# Substitutions in a minibinder against a lamprey N-alpha-acetyltransferase

The target was N-alpha-acetyltransferase 50 from Petromyzon marinus.

Target sequence: MGGSPVDLQEVTALNVQALRRLHQAVFPVPYGEAFYRHARRAGPLARAAYVQGAMVGSVCCRWDTSEDRRRLYIMTLGTLPTYRRLGIGSALLRYVLGLCEAECGERVVSSVYLHVQVGNEDALCFYGRFGFLVKGKACGYYPRQQHADAWVLERTLTDS

Starting minibinder: MLEIVRELYPNADELLLLVAIEEGERRDALFLARYSDNSANVIQARFRYKDGEYYLLKLAAIHVRYSNEEELKDKVMEAQLKMGGGFPWWLFF

The two are predicted to dock like this:
Amino acid sequence: MGGSPVDLQEVTALNVQALRRLHQAVFPVPYGEAFYRHARRAGPLARAAYVQGAMVGSVCCRWDTSEDRRRLYIMTLGTLPTYRRLGIGSALLRYVLGLCEAECGERVVSSVYLHVQVGNEDALCFYGRFGFLVKGKACGYYPRQQHADAWVLERTLTDS
Amino acid sequence: MLEIVRELYPNADELLLLVAIEEGERRDALFLARYSDNSANVIQARFRYKDGEYYLLKLAAIHVRYSNEEELKDKVMEAQLKMGGGFPWWLFF
């Protein structure tokens, strides 16, 4: 496992069921059919990470223009537990940041943001190394869970 | 928040708050207004919460039609993906 290159591939109709299975192993909540229908059509906003032919991680994003600025929202980013600490999460996050850096002019991305469940210290540490800061708290984000709240993490991309 | 949205959708047979997100004084909420003709409005609203009061800042809605409860759940998810925001992608009814 160590030293094998990470291959980032588009999410398509051919691999979306593998993505669904990955999500069931990685995330504490299920995602519905609409999410996977969107993910397989997301183009550059969704990538699956492969190591030696196995899907071991993924990232899915969307653009958010609900404020007076353009932001990228990370809907999901994760790796299989047995493939942690192999740099897969970092490769996925660097891909996302690179995607934002390529935008210019009126499409300039002001920040990248996401929600991290309260109590997920590993995720806080991970995003912190990439310059994400806690901006706030989303109360009740994970209904019917012991840790229902989420931190809002954001990395500013524009100089201001 | 529900009272404010109810005044804007008084003809809805059912108005449900699906999820609300708090960030400082900002409150972002997703509502579902259902009608007897198997249609609904998926409503995204933003409020300011200050001094115990809610003030509506923005509201957007997408009208959907559905045949059954499974289709409605799917249409709600599609609508919120189109409208944006940071709402949970796993809505439980």

All structures and changes in binding were computed by a model that assessed predicted interfaces, and none was measured.

## Round 1

Glutamine in place of the binder's Glu78, with phenylalanine in place of Trp90, was predicted to be deleterious. Glu78, on the second helix, had formed a salt bridge with target Arg37, while Trp90, in the C-terminal loop, had rested against target Val29, Tyr31, Tyr141 and Tyr142. The variant had no reliable pose, so either the lost charge or the smaller ring could have been responsible.

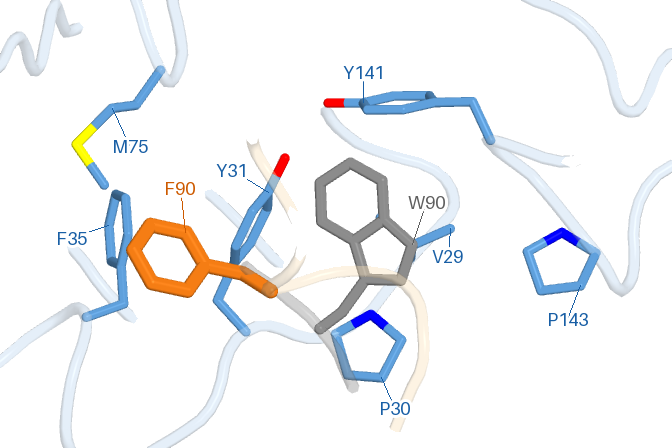
Phenylalanine in place of Trp90 near target Val29, Tyr31 and Tyr141, with the old side chain gray, the new one orange and target residues blue. In every panel, a dashed line is a polar contact in that particular model; the text counts only contacts that most of the models share.

## Round 2

Computed binding went down with phenylalanine in place of Glu22 and serine in place of Glu78. Glu22, on the first strand, had touched target Cys139, and serine could not reproduce the salt bridge to target Arg37. The model could not place this variant confidently.

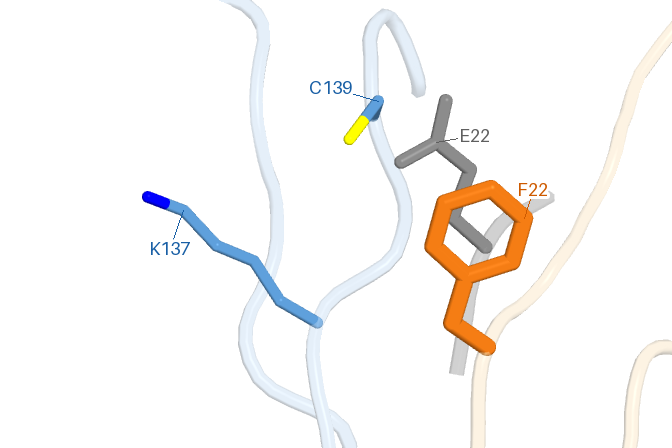
Phenylalanine in place of Glu22, with target Lys137 and Cys139.

## Round 3

Tyrosine in place of Asp74 and lysine in place of Trp89 were together computed to be unfavorable. Asp74, on the second helix, had paired with target Arg37 and hydrogen-bonded to the Ala34 backbone, while the loop's Trp89 had lain against target Arg62 and Met75. No dependable pose emerged; losing an acid and adding a base near arginines may have hurt.

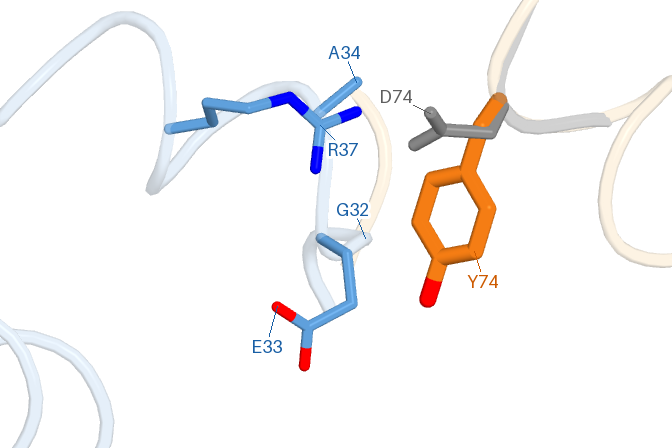
Tyrosine in place of Asp74, overlaid on the earlier pose beside target Ala34 and Arg37.

## Round 4

Leucine in place of Lys58, with proline in place of Gly86, was predicted to be neutral. Fourth-strand position 58 lost its hydrogen bond to the backbone of target Ser66, although binder Arg46 gained one to that serine. In the loop, proline traded glycine's backbone bond to target Tyr141 for packing against Tyr73 and Tyr113. Gains and losses apparently balanced, and the starting design remained the running best.

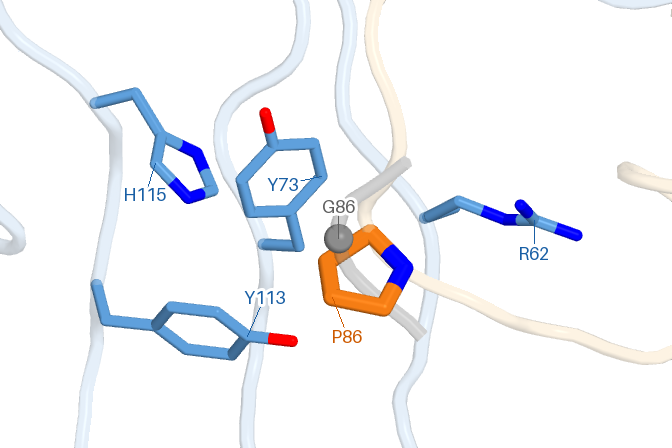
Proline in place of Gly86, with target Tyr73 and Tyr113.

## Round 5

With tyrosine in place of Glu22 and arginine in place of Leu81, the binder was less likely to bind, by the model. Glu22 had contacted target Cys139, and Leu81, on the second helix, target His38. Arginine may have suited this basic neighborhood poorly, but the pose was too uncertain to tell.

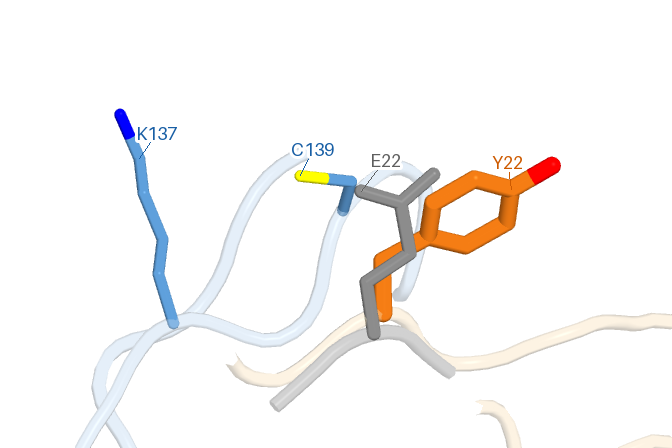
Tyrosine in place of Glu22, overlaid on the earlier pose beside target Lys137 and Cys139.

## Round 6

Isoleucine in place of both Lys58 and Phe87 was predicted to be deleterious, and gave no trustworthy pose. The loop's Phe87 had only grazed target Tyr141, and Lys58's bond to target Ser66 had been lost without net cost in round 4. The contacts did not explain this result.

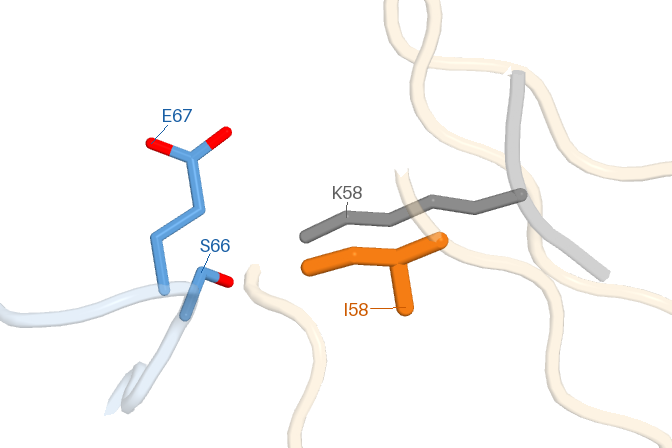
Isoleucine in place of Lys58, with target Ser66 and Glu67.

## Round 7

Valine in place of Glu23, with leucine in place of Pro88, was predicted to be beneficial. Valine kept the first strand's packing against target Lys135 and Val152, plausibly suiting their nonpolar carbons better than an acid had. In the loop, proline had leaned on target Tyr141; leucine bonded to it through the backbone and reached Phe35, Tyr73 and Met75. Although binder Glu78 lost its salt bridge, this pair became the running best.

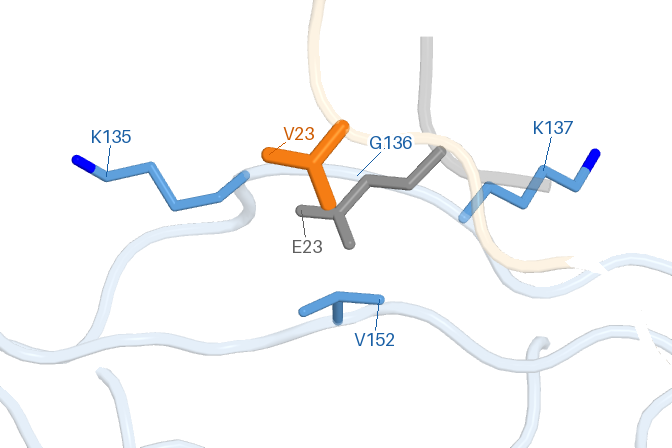
Valine in place of Glu23, with target Lys135 and Val152.

## Round 8

Computed binding went up sharply with proline in place of Leu88 and methionine in place of Trp89. The restored proline left leucine's site and settled against target His115 and Ala138. Trp89 had by then lacked a steady partner, whereas flexible methionine reached target Tyr31.

Binder Trp90 lost contact with target Tyr31 and Tyr142, but the first strand gained: Leu17 met target Tyr141, and Leu18 formed a backbone-to-backbone hydrogen bond with it while packing against Tyr142. This strand pairing may explain much of the improvement. The variant became the running best, retaining Val23.

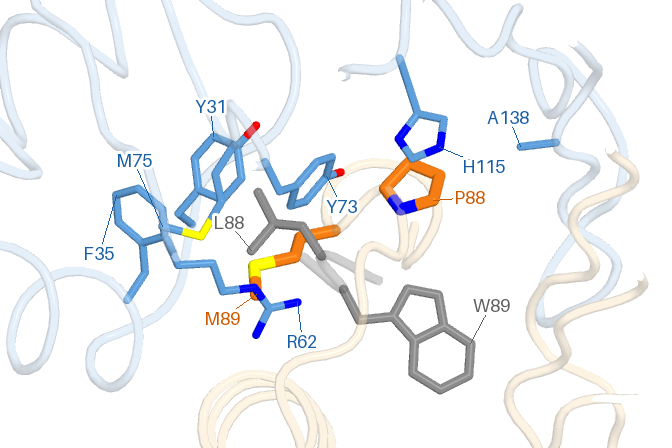
Proline in place of Leu88 and methionine in place of Trp89, with target Tyr31, His115 and Ala138.

## Round 9

Arginine in place of Asp74, with methionine in place of Leu81, was computed to be strongly unfavorable. Asp74 had bonded to the backbone of target Glu33 and Ala34 and paired with Arg37; Leu81 had contacted target His38 and Arg62. No reliable pose remained. Charge reversal beside Arg37 was a likely cause, although methionine was not tested alone.

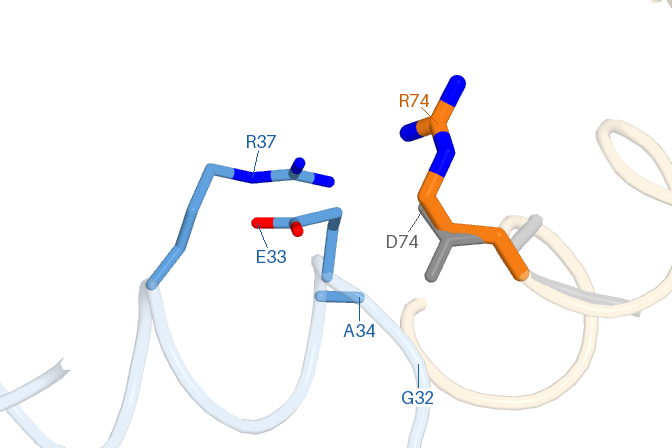
Arginine in place of Asp74, overlaid on the earlier pose beside target Glu33, Ala34 and Arg37.

## Round 10

Computed binding fell steeply with isoleucine in place of Ala20 and phenylalanine in place of Ile21. These first-strand positions kept their backbone bond to target Cys139 and packing against Ala138, respectively. However, position 20 and binder Leu17 lost target Tyr141, and Leu18 lost both its partners. The added bulk probably disturbed the strand pairing.

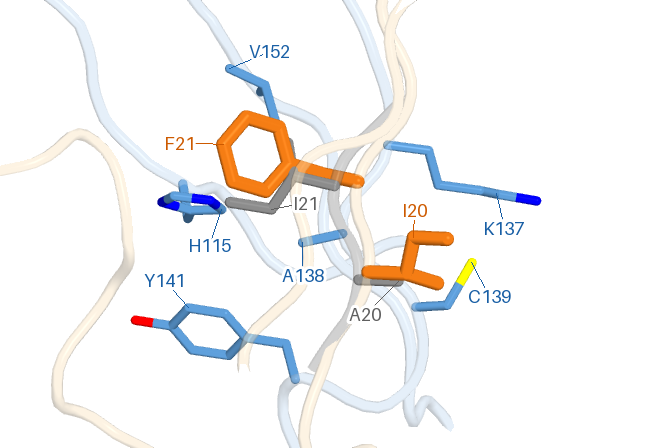
Isoleucine in place of Ala20 and phenylalanine in place of Ile21, with target Ala138, Cys139 and Tyr141.

## Round 11

Glutamine in place of both Leu17 and Glu22 was predicted to be highly deleterious. Polar Gln17 did not keep leucine's contact with target Tyr141, and Gln22 merely brushed target Lys137, to which Glu22 had been backbone-bonded. The pose shifted and binder Leu18 and Ala20 lost their backbone bonds too, suggesting that the pairing depended on side chains.

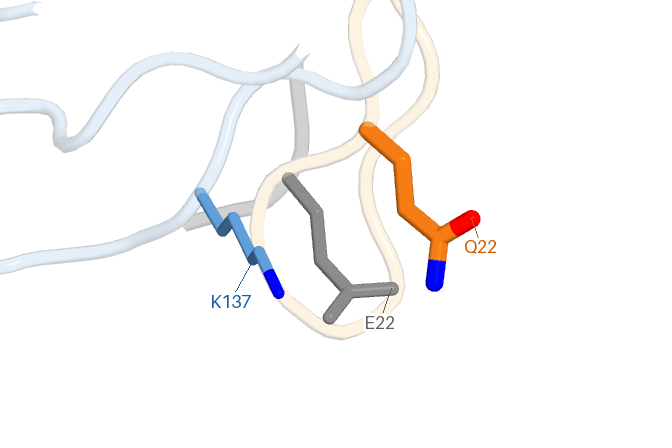
Glutamine in place of Glu22, with target Lys137.

## Round 12

Tyrosine in place of Met89, with asparagine in place of Phe93, made the binder far less likely to bind, by the model. Tyr89 did not hold methionine's contact with target Tyr31, and the terminal residue moved from target Val29 to Arg144. Binder Leu18 also lost target Tyr142. Reduced nonpolar packing was a plausible cause.

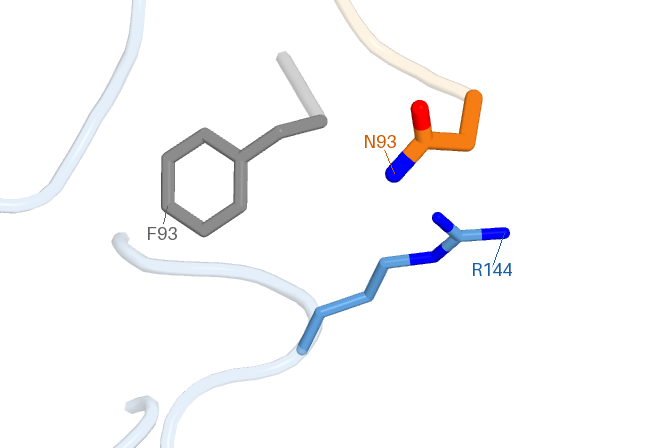
Asparagine in place of Phe93 beside target Arg144, with the old binder overlaid on the new pose.

## Round 13

Phenylalanine in place of Leu17 and alanine in place of Arg26 were together computed to be unfavorable. Phenylalanine failed to hold target Tyr141, suggesting that hydrophobicity alone was insufficient. On the second strand, alanine removed a salt bridge to target Glu67, along with possible repulsion from Arg71. The pose shifted, and binder Leu18 lost its backbone bond.

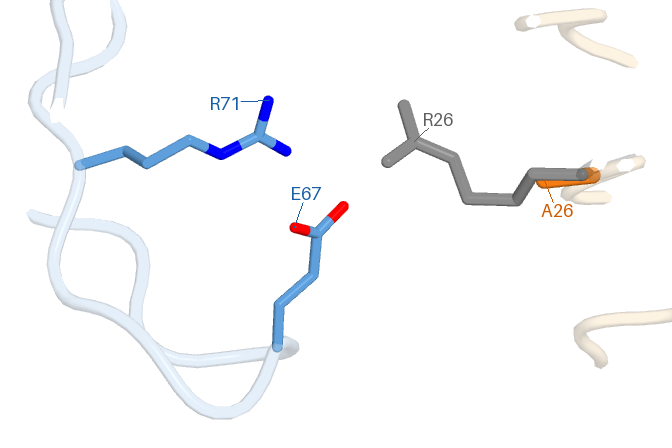
Alanine in place of Arg26, with target Glu67 and Arg71.

## Round 14

Computed binding dropped greatly with alanine in place of Gly24 and isoleucine in place of Arg26, leaving no credible pose. Isoleucine could not form the salt bridge to target Glu67. Gly24 had scarcely touched target Lys135, but its flexibility may have helped the turn after the first strand.

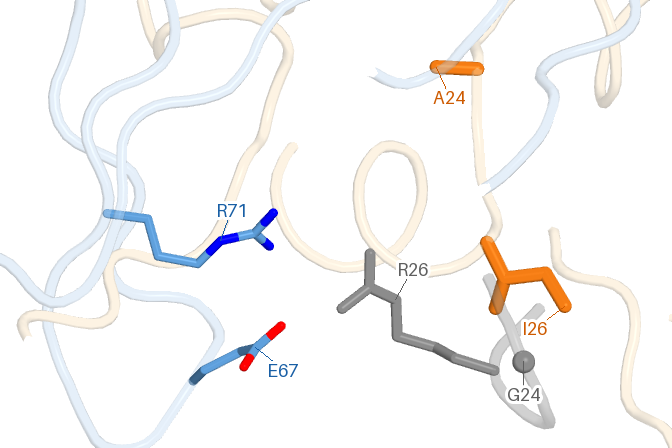
Isoleucine in place of Arg26 and alanine in place of Gly24, overlaid on the earlier pose with target Glu67 and Arg71.

## Round 15

Serine in place of Glu78, with leucine in place of Phe87, was predicted to be strongly deleterious. In the running best, Glu78 again paired with target Arg37 and touched Ala34, while Phe87's backbone bonded to target Tyr73. With no confident pose, the loss of the acid could not be separated from that of the ring.

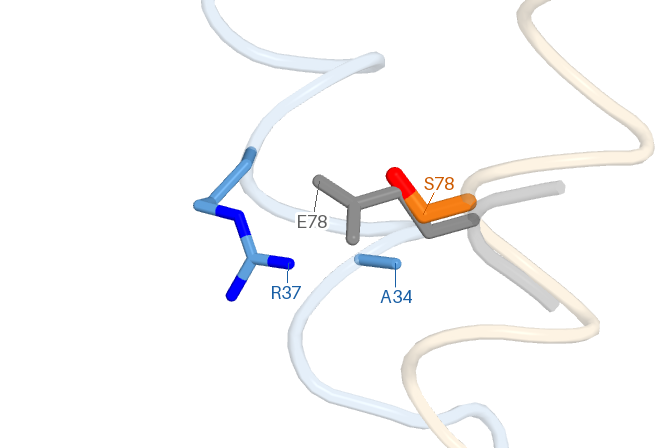
Serine in place of Glu78, with target Ala34 and Arg37.

## Round 16

Tyrosine in place of Met89 and phenylalanine in place of Leu91 were together predicted to be neutral. This time Tyr89 kept target Tyr31 and added Val29 and Pro30, hinting that Asn93 had been the larger problem in round 12. Further along the loop, Phe91 retained leucine's contacts with target Cys139, Gly140 and Ala148 and spread to neighbors including Ala150, which binder Trp90 lost. Broader contact brought no predicted gain, and the running best stood.

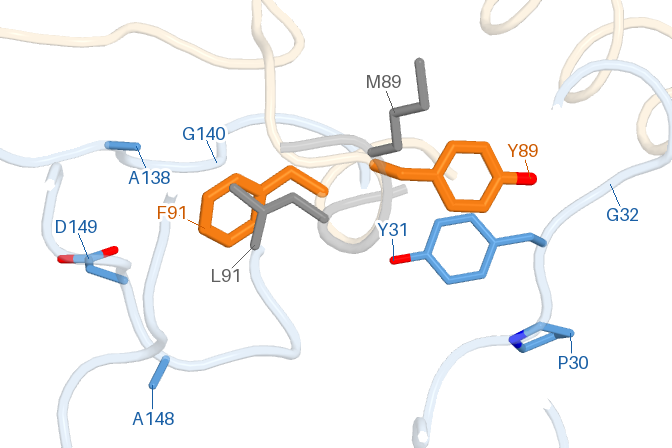
Phenylalanine in place of Leu91 and tyrosine in place of Met89, with target Pro30, Tyr31, Gly140 and Ala148.

## Round 17

Glutamate in place of Leu18, with alanine in place of Gly24, was computed to be very unfavorable, and the pose became uncertain. Leu18 had bonded to target Tyr141 and covered Tyr142, an aromatic surface probably ill suited to a carboxylate. Ala24, shared with round 14, may also have contributed.

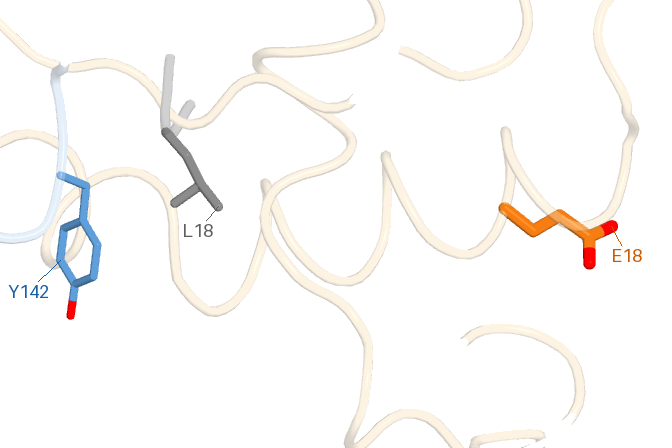
Glutamate in place of Leu18, overlaid on the earlier pose beside target Tyr142.

## Round 18

Computed binding went down markedly with arginine in place of Leu17 and leucine in place of Gln80. Position 80, on the second helix, only grazed target Arg62 in either form. Arg17 lost target Tyr141, the pose shifted, and binder Leu18 came unpaired, as with glutamine and phenylalanine at 17. Leucine's shape therefore appeared important.

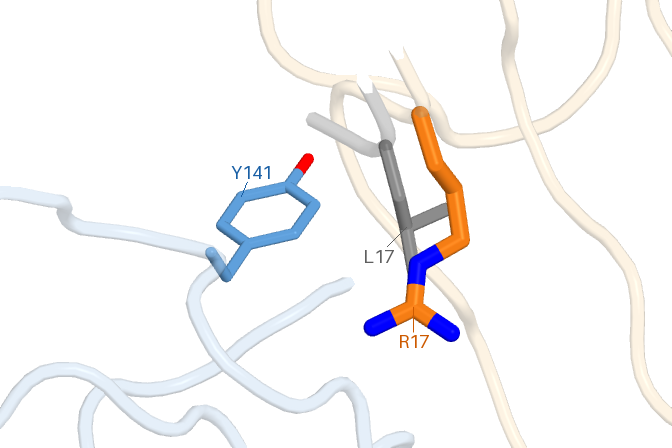
Arginine in place of Leu17, with target Tyr141.

## What the predictions favor

The best design came from round 8 and differed from the start only by valine in place of Glu23 and methionine in place of Trp89. Its interface was confidently modelled and its predicted binding far better.

Final sequence: MLEIVRELYPNADELLLLVAIEVGERRDALFLARYSDNSANVIQARFRYKDGEYYLLKLAAIHVRYSNEEELKDKVMEAQLKMGGGFPMWLFF

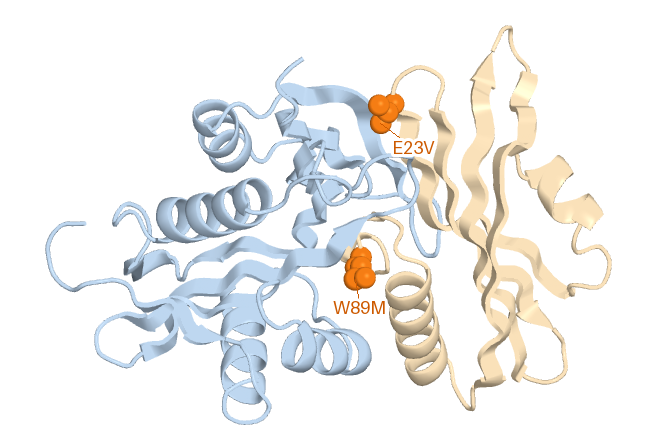
The final complex, with the target pale blue, the binder pale orange and side chains differing from the start as orange spheres.

The predictions favored a binder strand paired through the backbones of residues 18, 20 and 22 with target Tyr141, Cys139 and Lys137. Leucines at 17 and 18 covered target Tyr141 and Tyr142, small Ala20 and aliphatic Ile21 fitted alongside, and Val23 met target Lys135 and Val152. The binder's loop supplied nonpolar packing through Pro88, Met89, Trp90, Leu91 and Phe93, with aromatics tolerated at 89 and 91 together. Acids at binder positions 74 and 78 complemented target Arg37, and binder Arg26 complemented target Glu67.

Because substitutions came in pairs, individual preferences remained inferences. The predictions argued against replacing Leu17, adding bulk at 20 and 21, giving up Gly24, removing those complementary charges, or putting polar side chains at 18 and 93.